# Substitutions in a minibinder against a Clp protease

Target, a Clp protease sequence from Pseudonocardiales: MFERFTKSARETVTHAQQEARDRKHGHIGTEHLLVALFNVPHGVAAEVLDELGVTKADIDADIERAVGACPGLSDRDSEALRTIGINLDEVRRQIEDVFGPGALDRGSDRHRRRRGSREKGGPGRMPFTPRSKKALELSLRQAINIGDNYIGTEHLLLGLLTASDSLACELLNARGVTLEAAKTAITGRQRGAAGA

Starting binder, 88 residues: ENEFLIAFLAFLSALIELEDEEDDDDFDDFWDIFFAFPLSGGEDEELEEELEDLFEDIIEGFEMSPEMMEFRSEFNELMSFFRRARRQ

Predicted starting complex, target first:
Amino acid sequence: MFERFTKSARETVTHAQQEARDRKHGHIGTEHLLVALFNVPHGVAAEVLDELGVTKADIDADIERAVGACPGLSDRDSEALRTIGINLDEVRRQIEDVFGPGALDRGSDRHRRRRGSREKGGPGRMPFTPRSKKALELSLRQAINIGDNYIGTEHLLLGLLTASDSLACELLNARGVTLEAAKTAITGRQRGAAGA
Amino acid sequence: ENEFLIAFLAFLSALIELEDEEDDDDFDDFWDIFFAFPLSGGEDEELEEELEDLFEDIIEGFEMSPEMMEFRSEFNELMSFFRRARRQ
Repeated sequence: MFERFTKSARETVTHAQQEARDRKHGHIGTEHLLVALFNVPHGVAAEVLDELGVTKADIDADIERAVGACPGLSDRDSEALRTIGINLDEVRRQIEDVFGPGALDRGSDRHRRRRGSREKGGPGRMPFTPRSKKALELSLRQAINIGDNYIGTEHLLLGLLTASDSLACELLNARGVTLEAAKTAITGRQRGAAGA
Repeated sequence: ENEFLIAFLAFLSALIELEDEEDDDDFDDFWDIFFAFPLSGGEDEELEEELEDLFEDIIEGFEMSPEMMEFRSEFNELMSFFRRARRQ
């Protein structure tokens, strides 16, 4: 079973958790899955991203620009943010894409009681966002569509690119990485290499 | 054949759709354990039991319907793949 998930793909999920923790974001979003792909340099996805000219530093900067803007800001500072070029409506939309509709409203007031004795809402817990869960689902669809019987970092990358409207997809598309470009690069590596 | 991946996808799709209908903290706990279990290689009996317990807690929150019966069946099929992989 775990040979169906490559070591690199499993490491990516672990790295995504660490990236979210290091940034104190409180969630594991598509942006964290994306940046985690660079932390697995032997993975196919890291090689594809390098071939397409995208670096971790580029994505780190993009994440800070997009997510570091004011999800908890009151609307009183809209003029100051507008002066530095931040679009509050787009930032709000991206935050709702990461956390789901109404996330800004329910960040402090969700009161559903947990069952069982475990401390599930503790400080170390970081939930996957709805869009990151969708991206993982789409990764499986990509592997099945290609006819592979394993999940590698290349499928995670394709899943992120298929999850349109995710932050990861937007960041990649802005830098010229499209689903088709990634598929072409992945296919070229598989045909030229004696698979693993 | 892609039988494991197909079972995995079927379960994930149903889980995501069900979570979309109901905002329940049990889903977040399930996702945390659900990914930790495969990363452990599927051999951690404590994680398996916790995963099954969380699944039952989620199902208790919903009315039993044909869709929920199929969801349980999909979970059981996926767990059978984990157990088969453990006993290579």

The site combined hydrophobic target residues, including Phe5, Val13, Phe128, Leu136, Leu140 and Ile144, with charged ones such as Arg125, Lys133, Glu137 and Arg141. The binder faced it mainly with its first two helices. Each candidate was compared with the parent, the best design up to that point. All structures and outcomes here were computed by structure prediction, and real binding may differ.

## p.Phe8Gln

Binder Phe8, in helix 1, rested against target Phe5 and Leu140. Replacing it with glutamine left a weaker predicted binder, and the parent stayed. The pose shifted and Gln8 only grazed Leu140, probably because a polar amide made a poor partner for these hydrocarbon side chains.

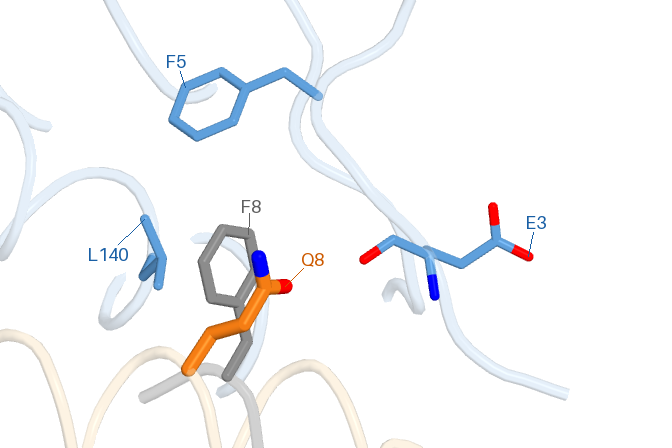
The p.Phe8Gln substitution, with the old side chain gray, the new one orange, and target Glu3, Phe5 and Leu140 blue. Here and below, any dashes link polar atoms that lie close in one sampled model; the discussion ignores those that don't recur across predictions.

## p.Ile58Phe

Binder Ile58, in helix 3, had no lasting contact with the target. With phenylalanine there, predicted binding went down, and the substitution was dropped. Phe58 made no stable contact either, so the interface offered no explanation; the ring may have disturbed the binder's own packing.

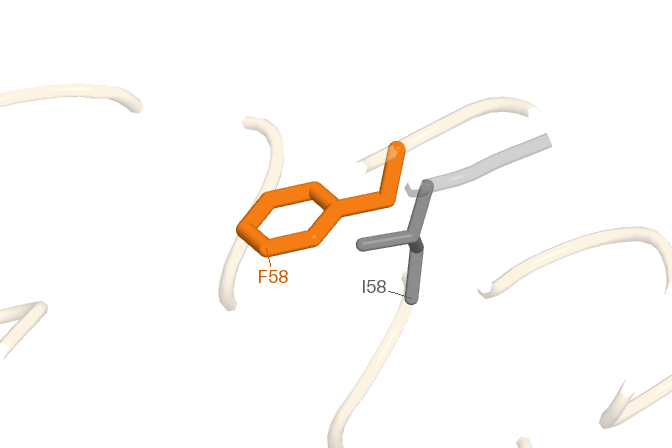
The p.Ile58Phe substitution, with no target residue near enough to draw.

## p.Leu15Asn/p.Asp29Glu/p.Trp31Phe/p.Leu54Ile

In binder helix 2, Asp29 formed salt bridges with target Arg114 and Arg125, and Trp31 lay against target Lys133. Binder Leu15 and Leu54 had no regular target partners. The combination was predicted to be far inferior to the parent and was discarded. No reliable pose emerged. Asparagine might have weakened helix 1, or the smaller ring covered Lys133 less well, but the effects could not be separated.

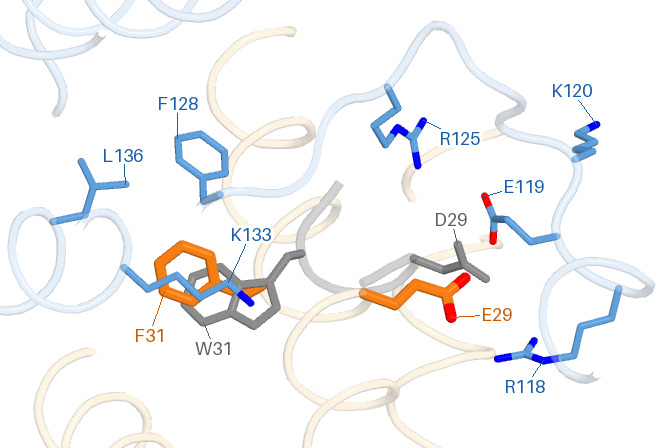
The p.Asp29Glu and p.Trp31Phe substitutions, with target residues including Arg125, Phe128, Lys133 and Leu136.

## p.Asn2Gln

Binder Asn2, in the N-terminal loop, touched target Asn149. Glutamine left modelled binding about level with the parent, which was retained. In a shifted pose, Gln2 hydrogen-bonded to the backbone of target Ile144 and Asp148 and touched Ile144 and Gly147, while binder Glu19 gained packing against target Lys133. The new bonds may merely have replaced bonds to water.

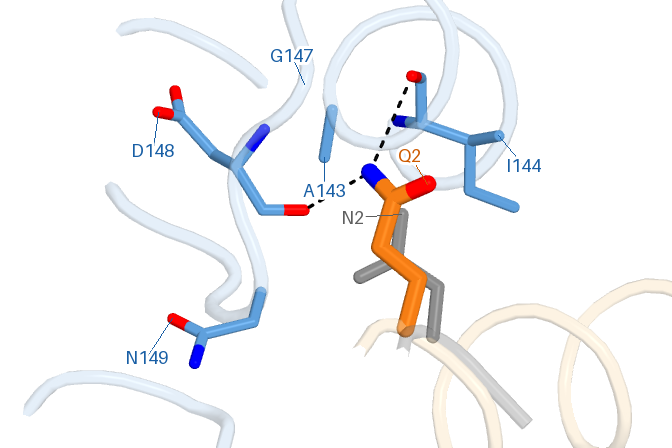
The p.Asn2Gln substitution beside target Ile144, Gly147, Asp148 and Asn149.

## p.Phe8Lys/p.Ile16His/p.Pro38Arg/p.Glu50Gln

Binder Phe8 contacted target Phe5 and Leu140, and binder Ile16 lay against target Lys133 and Glu137. The binder's Pro38 brushed target Phe2, and its Glu50 paired with target Lys120. Predicted affinity after these substitutions stood far below the parent's, and none was kept. The complex could not be modelled with confidence. Placing positive charges near hydrophobic surface on a target already rich in basic residues was one plausible cause.

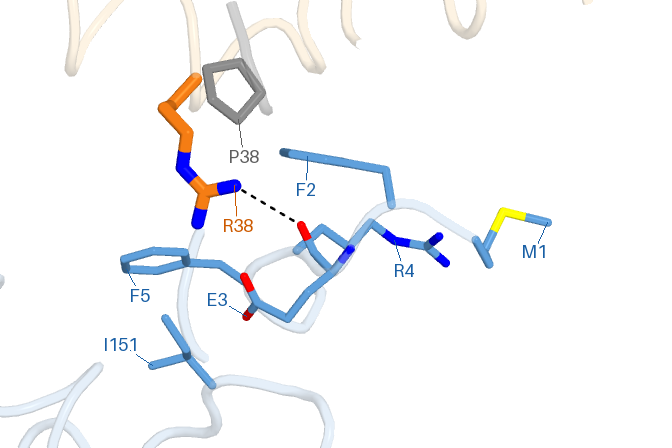
The p.Pro38Arg substitution near target Met1, Phe2, Arg4 and Phe5.

## p.Asp32Asn/p.Leu54Ile

Binder Asp32, in helix 2, made a salt bridge with target Arg125, whereas binder Leu54, in helix 3, had no consistent target contact. The pair left an about equally good predicted binder and was not adopted. Asn32 hydrogen-bonded to target Gln17 and the Met126 backbone, and binder Phe8 gained contact with target Ile151, perhaps offsetting the lost ion pair. Ile54 still had no target partner.

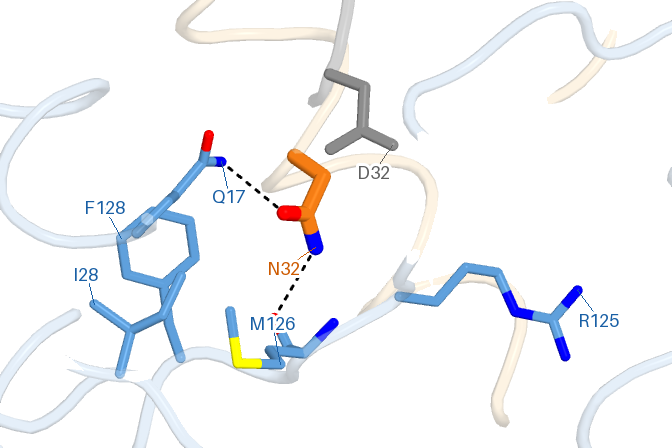
The p.Asp32Asn substitution with target Gln17, Arg125, Met126 and Phe128.

## p.Phe35Met

Binder Phe35, in helix 2, sat against target Phe128 and Leu136. With methionine in its place, predicted binding went up, and this candidate became the parent. Met35 kept both partners and reached target Val13, while binder Phe4 gained contact with target Phe5. A flexible hydrophobic chain probably fitted this patch better than a rigid ring.

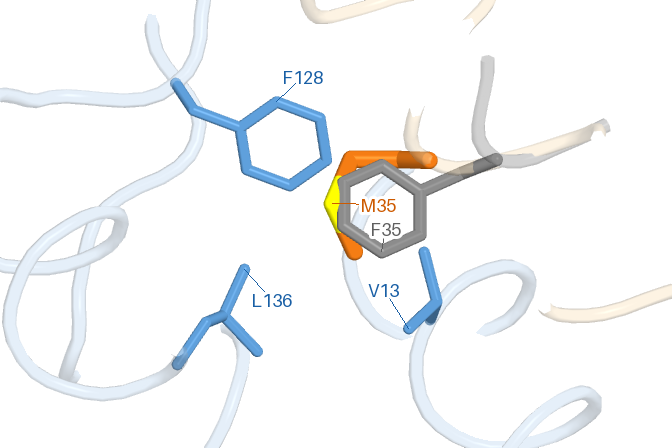
The p.Phe35Met substitution among target Val13, Phe128 and Leu136.

## p.Asn2Gln/p.Pro38Val

Binder Asn2 touched target Asn149, and binder Pro38, in helix 2, now only skimmed target Phe5. The double substitution was predicted to be superior to the parent, and both changes were carried forward. Gln2 again bonded to the target backbone at Ile144 and Asp148, and Val38 settled against Phe5. Binder Phe4 lost target Phe5, and binder Met35 lost target Val13.

Since Gln2 alone had made little difference earlier, valine was the likelier contributor, offering hydrophobic contact and the backbone NH that proline lacks. It was never tested alone, however.

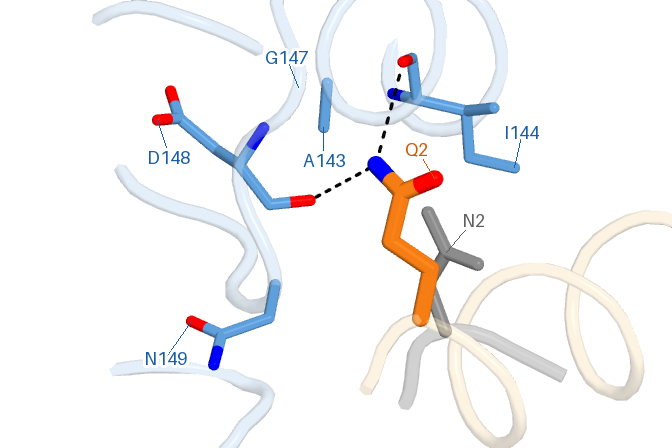
The p.Asn2Gln substitution alongside target Ile144, Gly147, Asp148 and Asn149.

## p.Phe8Met/p.Arg86Gln

In this parent, binder Phe8 leaned on target Leu140, while binder Arg86, in helix 4, held no steady contact. These substitutions left computed binding essentially flat, so the parent stood. Met8 preserved the Leu140 contact, and Gln86 found no partner. Set beside the glutamine result at position 8, this suggested that hydrophobic bulk mattered there more than aromaticity.

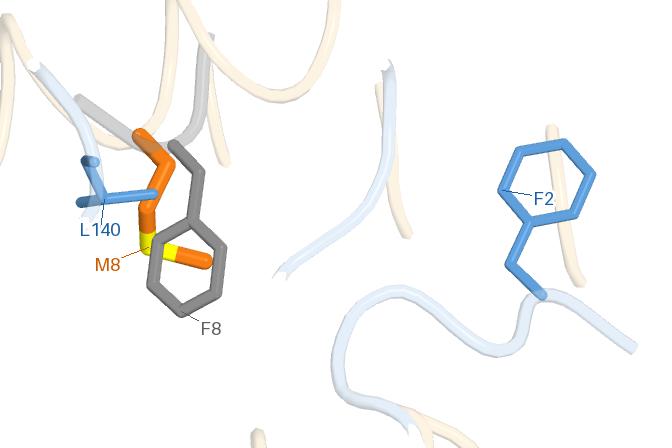
The p.Phe8Met substitution with target Phe2 and Leu140.

## p.Phe4Glu/p.Trp31Asn/p.Met35Lys/p.Leu39Lys

Binder Phe4 contacted target Phe2 and Arg4. Along binder helix 2, Trp31 met target Lys133, Met35 met target Phe128 and Leu136, and Leu39 met target Arg10 and Val13. Expected affinity fell far below that of the parent, and the candidate was set aside. It had no credible pose, probably because polar or charged groups replaced so much of the hydrophobic binding face at once.

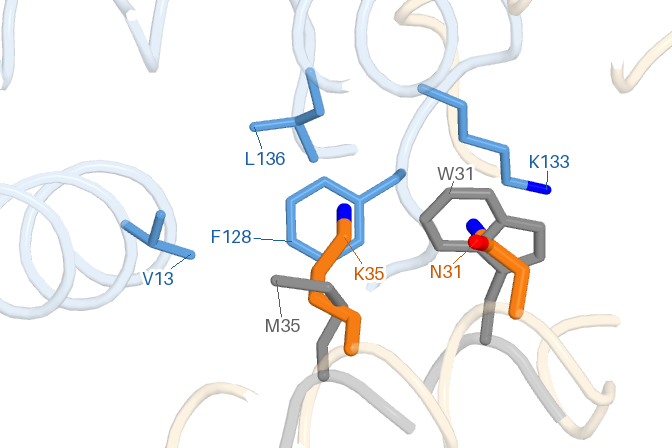
The p.Trp31Asn and p.Met35Lys substitutions, laid onto the parent's pose, with target Val13, Phe128, Lys133 and Leu136.

## p.Glu1Ile/p.Leu5Val/p.Phe8Ile/p.Asp26Glu

Binder Leu5 nestled among target Ile144, Asn149, Tyr150 and Ile151, and binder Phe8 touched target Leu140. The binder's Glu1 grazed target Arg4 and Asn149, and its Asp26 now paired with target Arg118. The set left a much weaker predicted binder and was not kept. Its placement on the target was uncertain. Valine and isoleucine, although hydrophobic, are smaller than the residues they replaced and are β-branched, so they may have underfilled the site or strained helix 1.

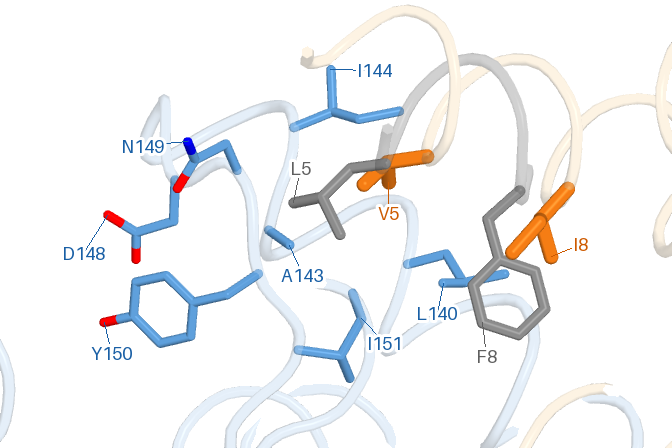
The p.Leu5Val and p.Phe8Ile substitutions with target Leu140, Ile144, Asn149, Tyr150 and Ile151.

## p.Ile16His/p.Asp28Tyr

Binder Ile16, in helix 1, lay against target Lys133 and Glu137, and binder Asp28, in helix 2, formed a salt bridge with the same lysine. With both replaced, predicted binding went down sharply, and the parent remained. No dependable pose was found. Losing a nonpolar neighbor and a countercharge together may have left Lys133 poorly accommodated.

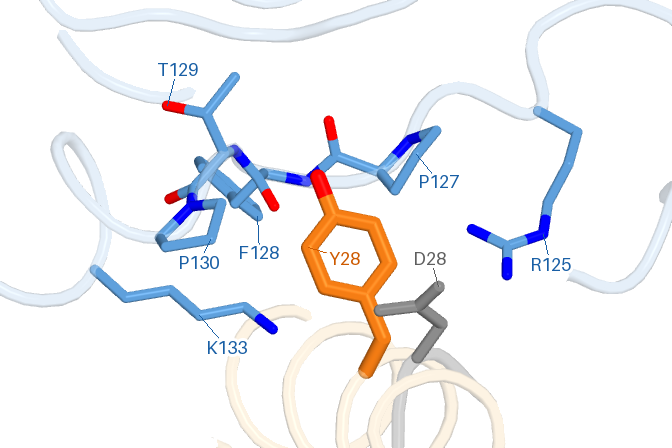
The p.Asp28Tyr substitution, superposed on the parent's pose, with target Arg125, Pro127, Phe128 and Lys133.

## p.Gln2Ile/p.Asp25Asn/p.Asp28Tyr/p.Gly41Ile

Binder Gln2 bonded to the backbone of target Ile144 and Asp148, and binder Asp28 paired with target Lys133. Binder Asp25 and Gly41 only brushed target Arg118 and Phe2, respectively. This candidate was predicted to be far inferior to the parent and was dropped. Its pose was again unreliable. The shared Tyr28 cast suspicion on losing that salt bridge, although isoleucine also could not reproduce glutamine's side-chain hydrogen bonds or glycine's loop flexibility.

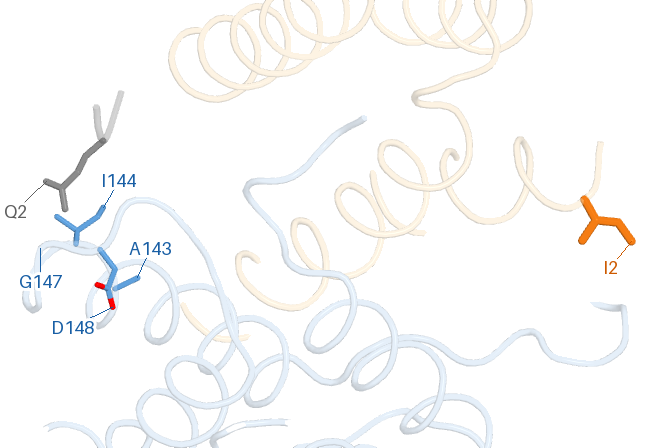
The p.Gln2Ile substitution, placed on the parent's pose, with target Ala143, Ile144, Gly147 and Asp148.

## p.Leu12Met/p.Asp26Leu/p.Leu39Val/p.Ile59Met

Binder Leu12 contacted target Glu137 and Leu140, and binder Asp26 paired with target Arg118. The binder's Leu39 touched target Arg10 and Val13, while its Ile59 had no regular partner. These substitutions sent modelled binding up relative to the parent, and all were carried forward.

Met12 kept its predecessor's contacts and added target Leu136. Val39 still touched Val13 and made a backbone hydrogen bond to Arg10, and binder Met35 regained Val13. Neither Leu26 nor Met59 engaged the target steadily. Closer hydrophobic packing may have outweighed the lost salt bridge, but no single substitution could be credited.

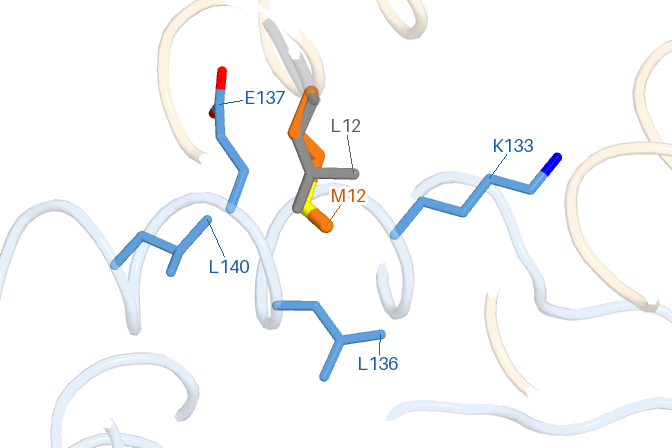
The p.Leu12Met substitution with target Lys133, Leu136, Glu137 and Leu140.

## p.Ile16Leu

Binder Ile16 rested against target Lys133 and Glu137. Predicted affinity with leucine stood roughly level with the parent's, and isoleucine was retained. Leu16 kept both contacts and added target Lys134, while binder Glu1 lost a backbone hydrogen bond to target Arg4. Either isomer seemed able to cover the aliphatic stems of these charged residues.

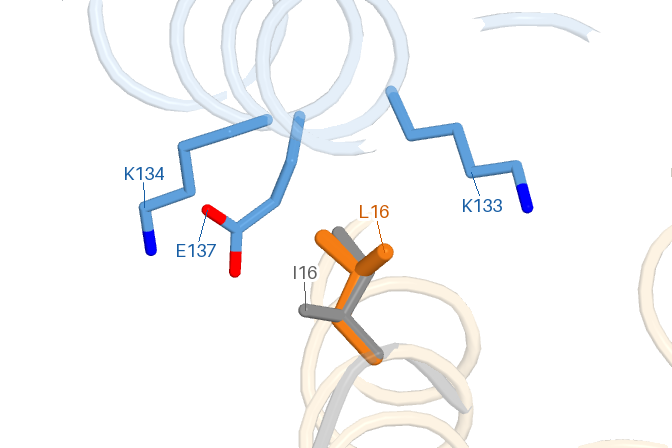
The p.Ile16Leu substitution with target Lys133, Lys134 and Glu137.

## The final design and the target's preferences

The best design overall carried p.Asn2Gln/p.Leu12Met/p.Asp26Leu/p.Phe35Met/p.Pro38Val/p.Leu39Val/p.Ile59Met. It was predicted to bind far better than the starting binder, with a confidently modelled interface.

Final binder: EQEFLIAFLAFMSALIELEDEEDDDLFDDFWDIFMAFVVSGGEDEELEEELEDLFEDIMEGFEMSPEMMEFRSEFNELMSFFRRARRQ

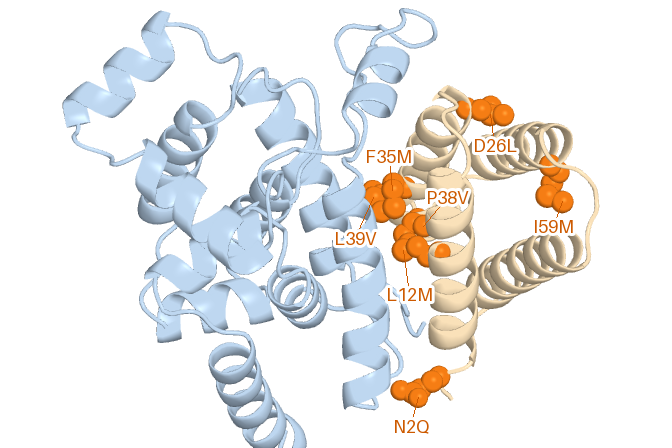
The final complex, with the target pale blue, the binder pale orange and the side chains that differ from the start as orange spheres.

The predictions favored a hydrophobic face spanning both helices. On binder helix 1, Leu5, Phe8, Leu9 and Met12 covered target Leu136, Leu140, Ile144 and Ile151, with methionine an apparent alternative at position 8 and isoleucine or leucine suiting position 16. On binder helix 2, flexible Met35 fitted target Val13, Phe128 and Leu136, the only gain traced to one substitution. Compact valines at binder positions 38 and 39 met target Phe5 and Val13.

Around this face, the favored design matched the target's polar groups. Binder Glu19 and Asp28 paired with target Lys133, which binder Trp31 also flanked, and binder Asp29 and Asp32 paired with target Arg125. Binder Ser13 hydrogen-bonded to target Glu137 and Arg141, and binder Gln2 to the target backbone. The salt bridges from binder positions 26 and 32 appeared dispensable.

The predictions argued against glutamine at binder position 8 and phenylalanine at position 58. On the evidence of combined substitutions only, they also disfavored charges in the hydrophobic face, smaller β-branched residues at binder positions 5 and 8, and replacing binder Asp28 with tyrosine.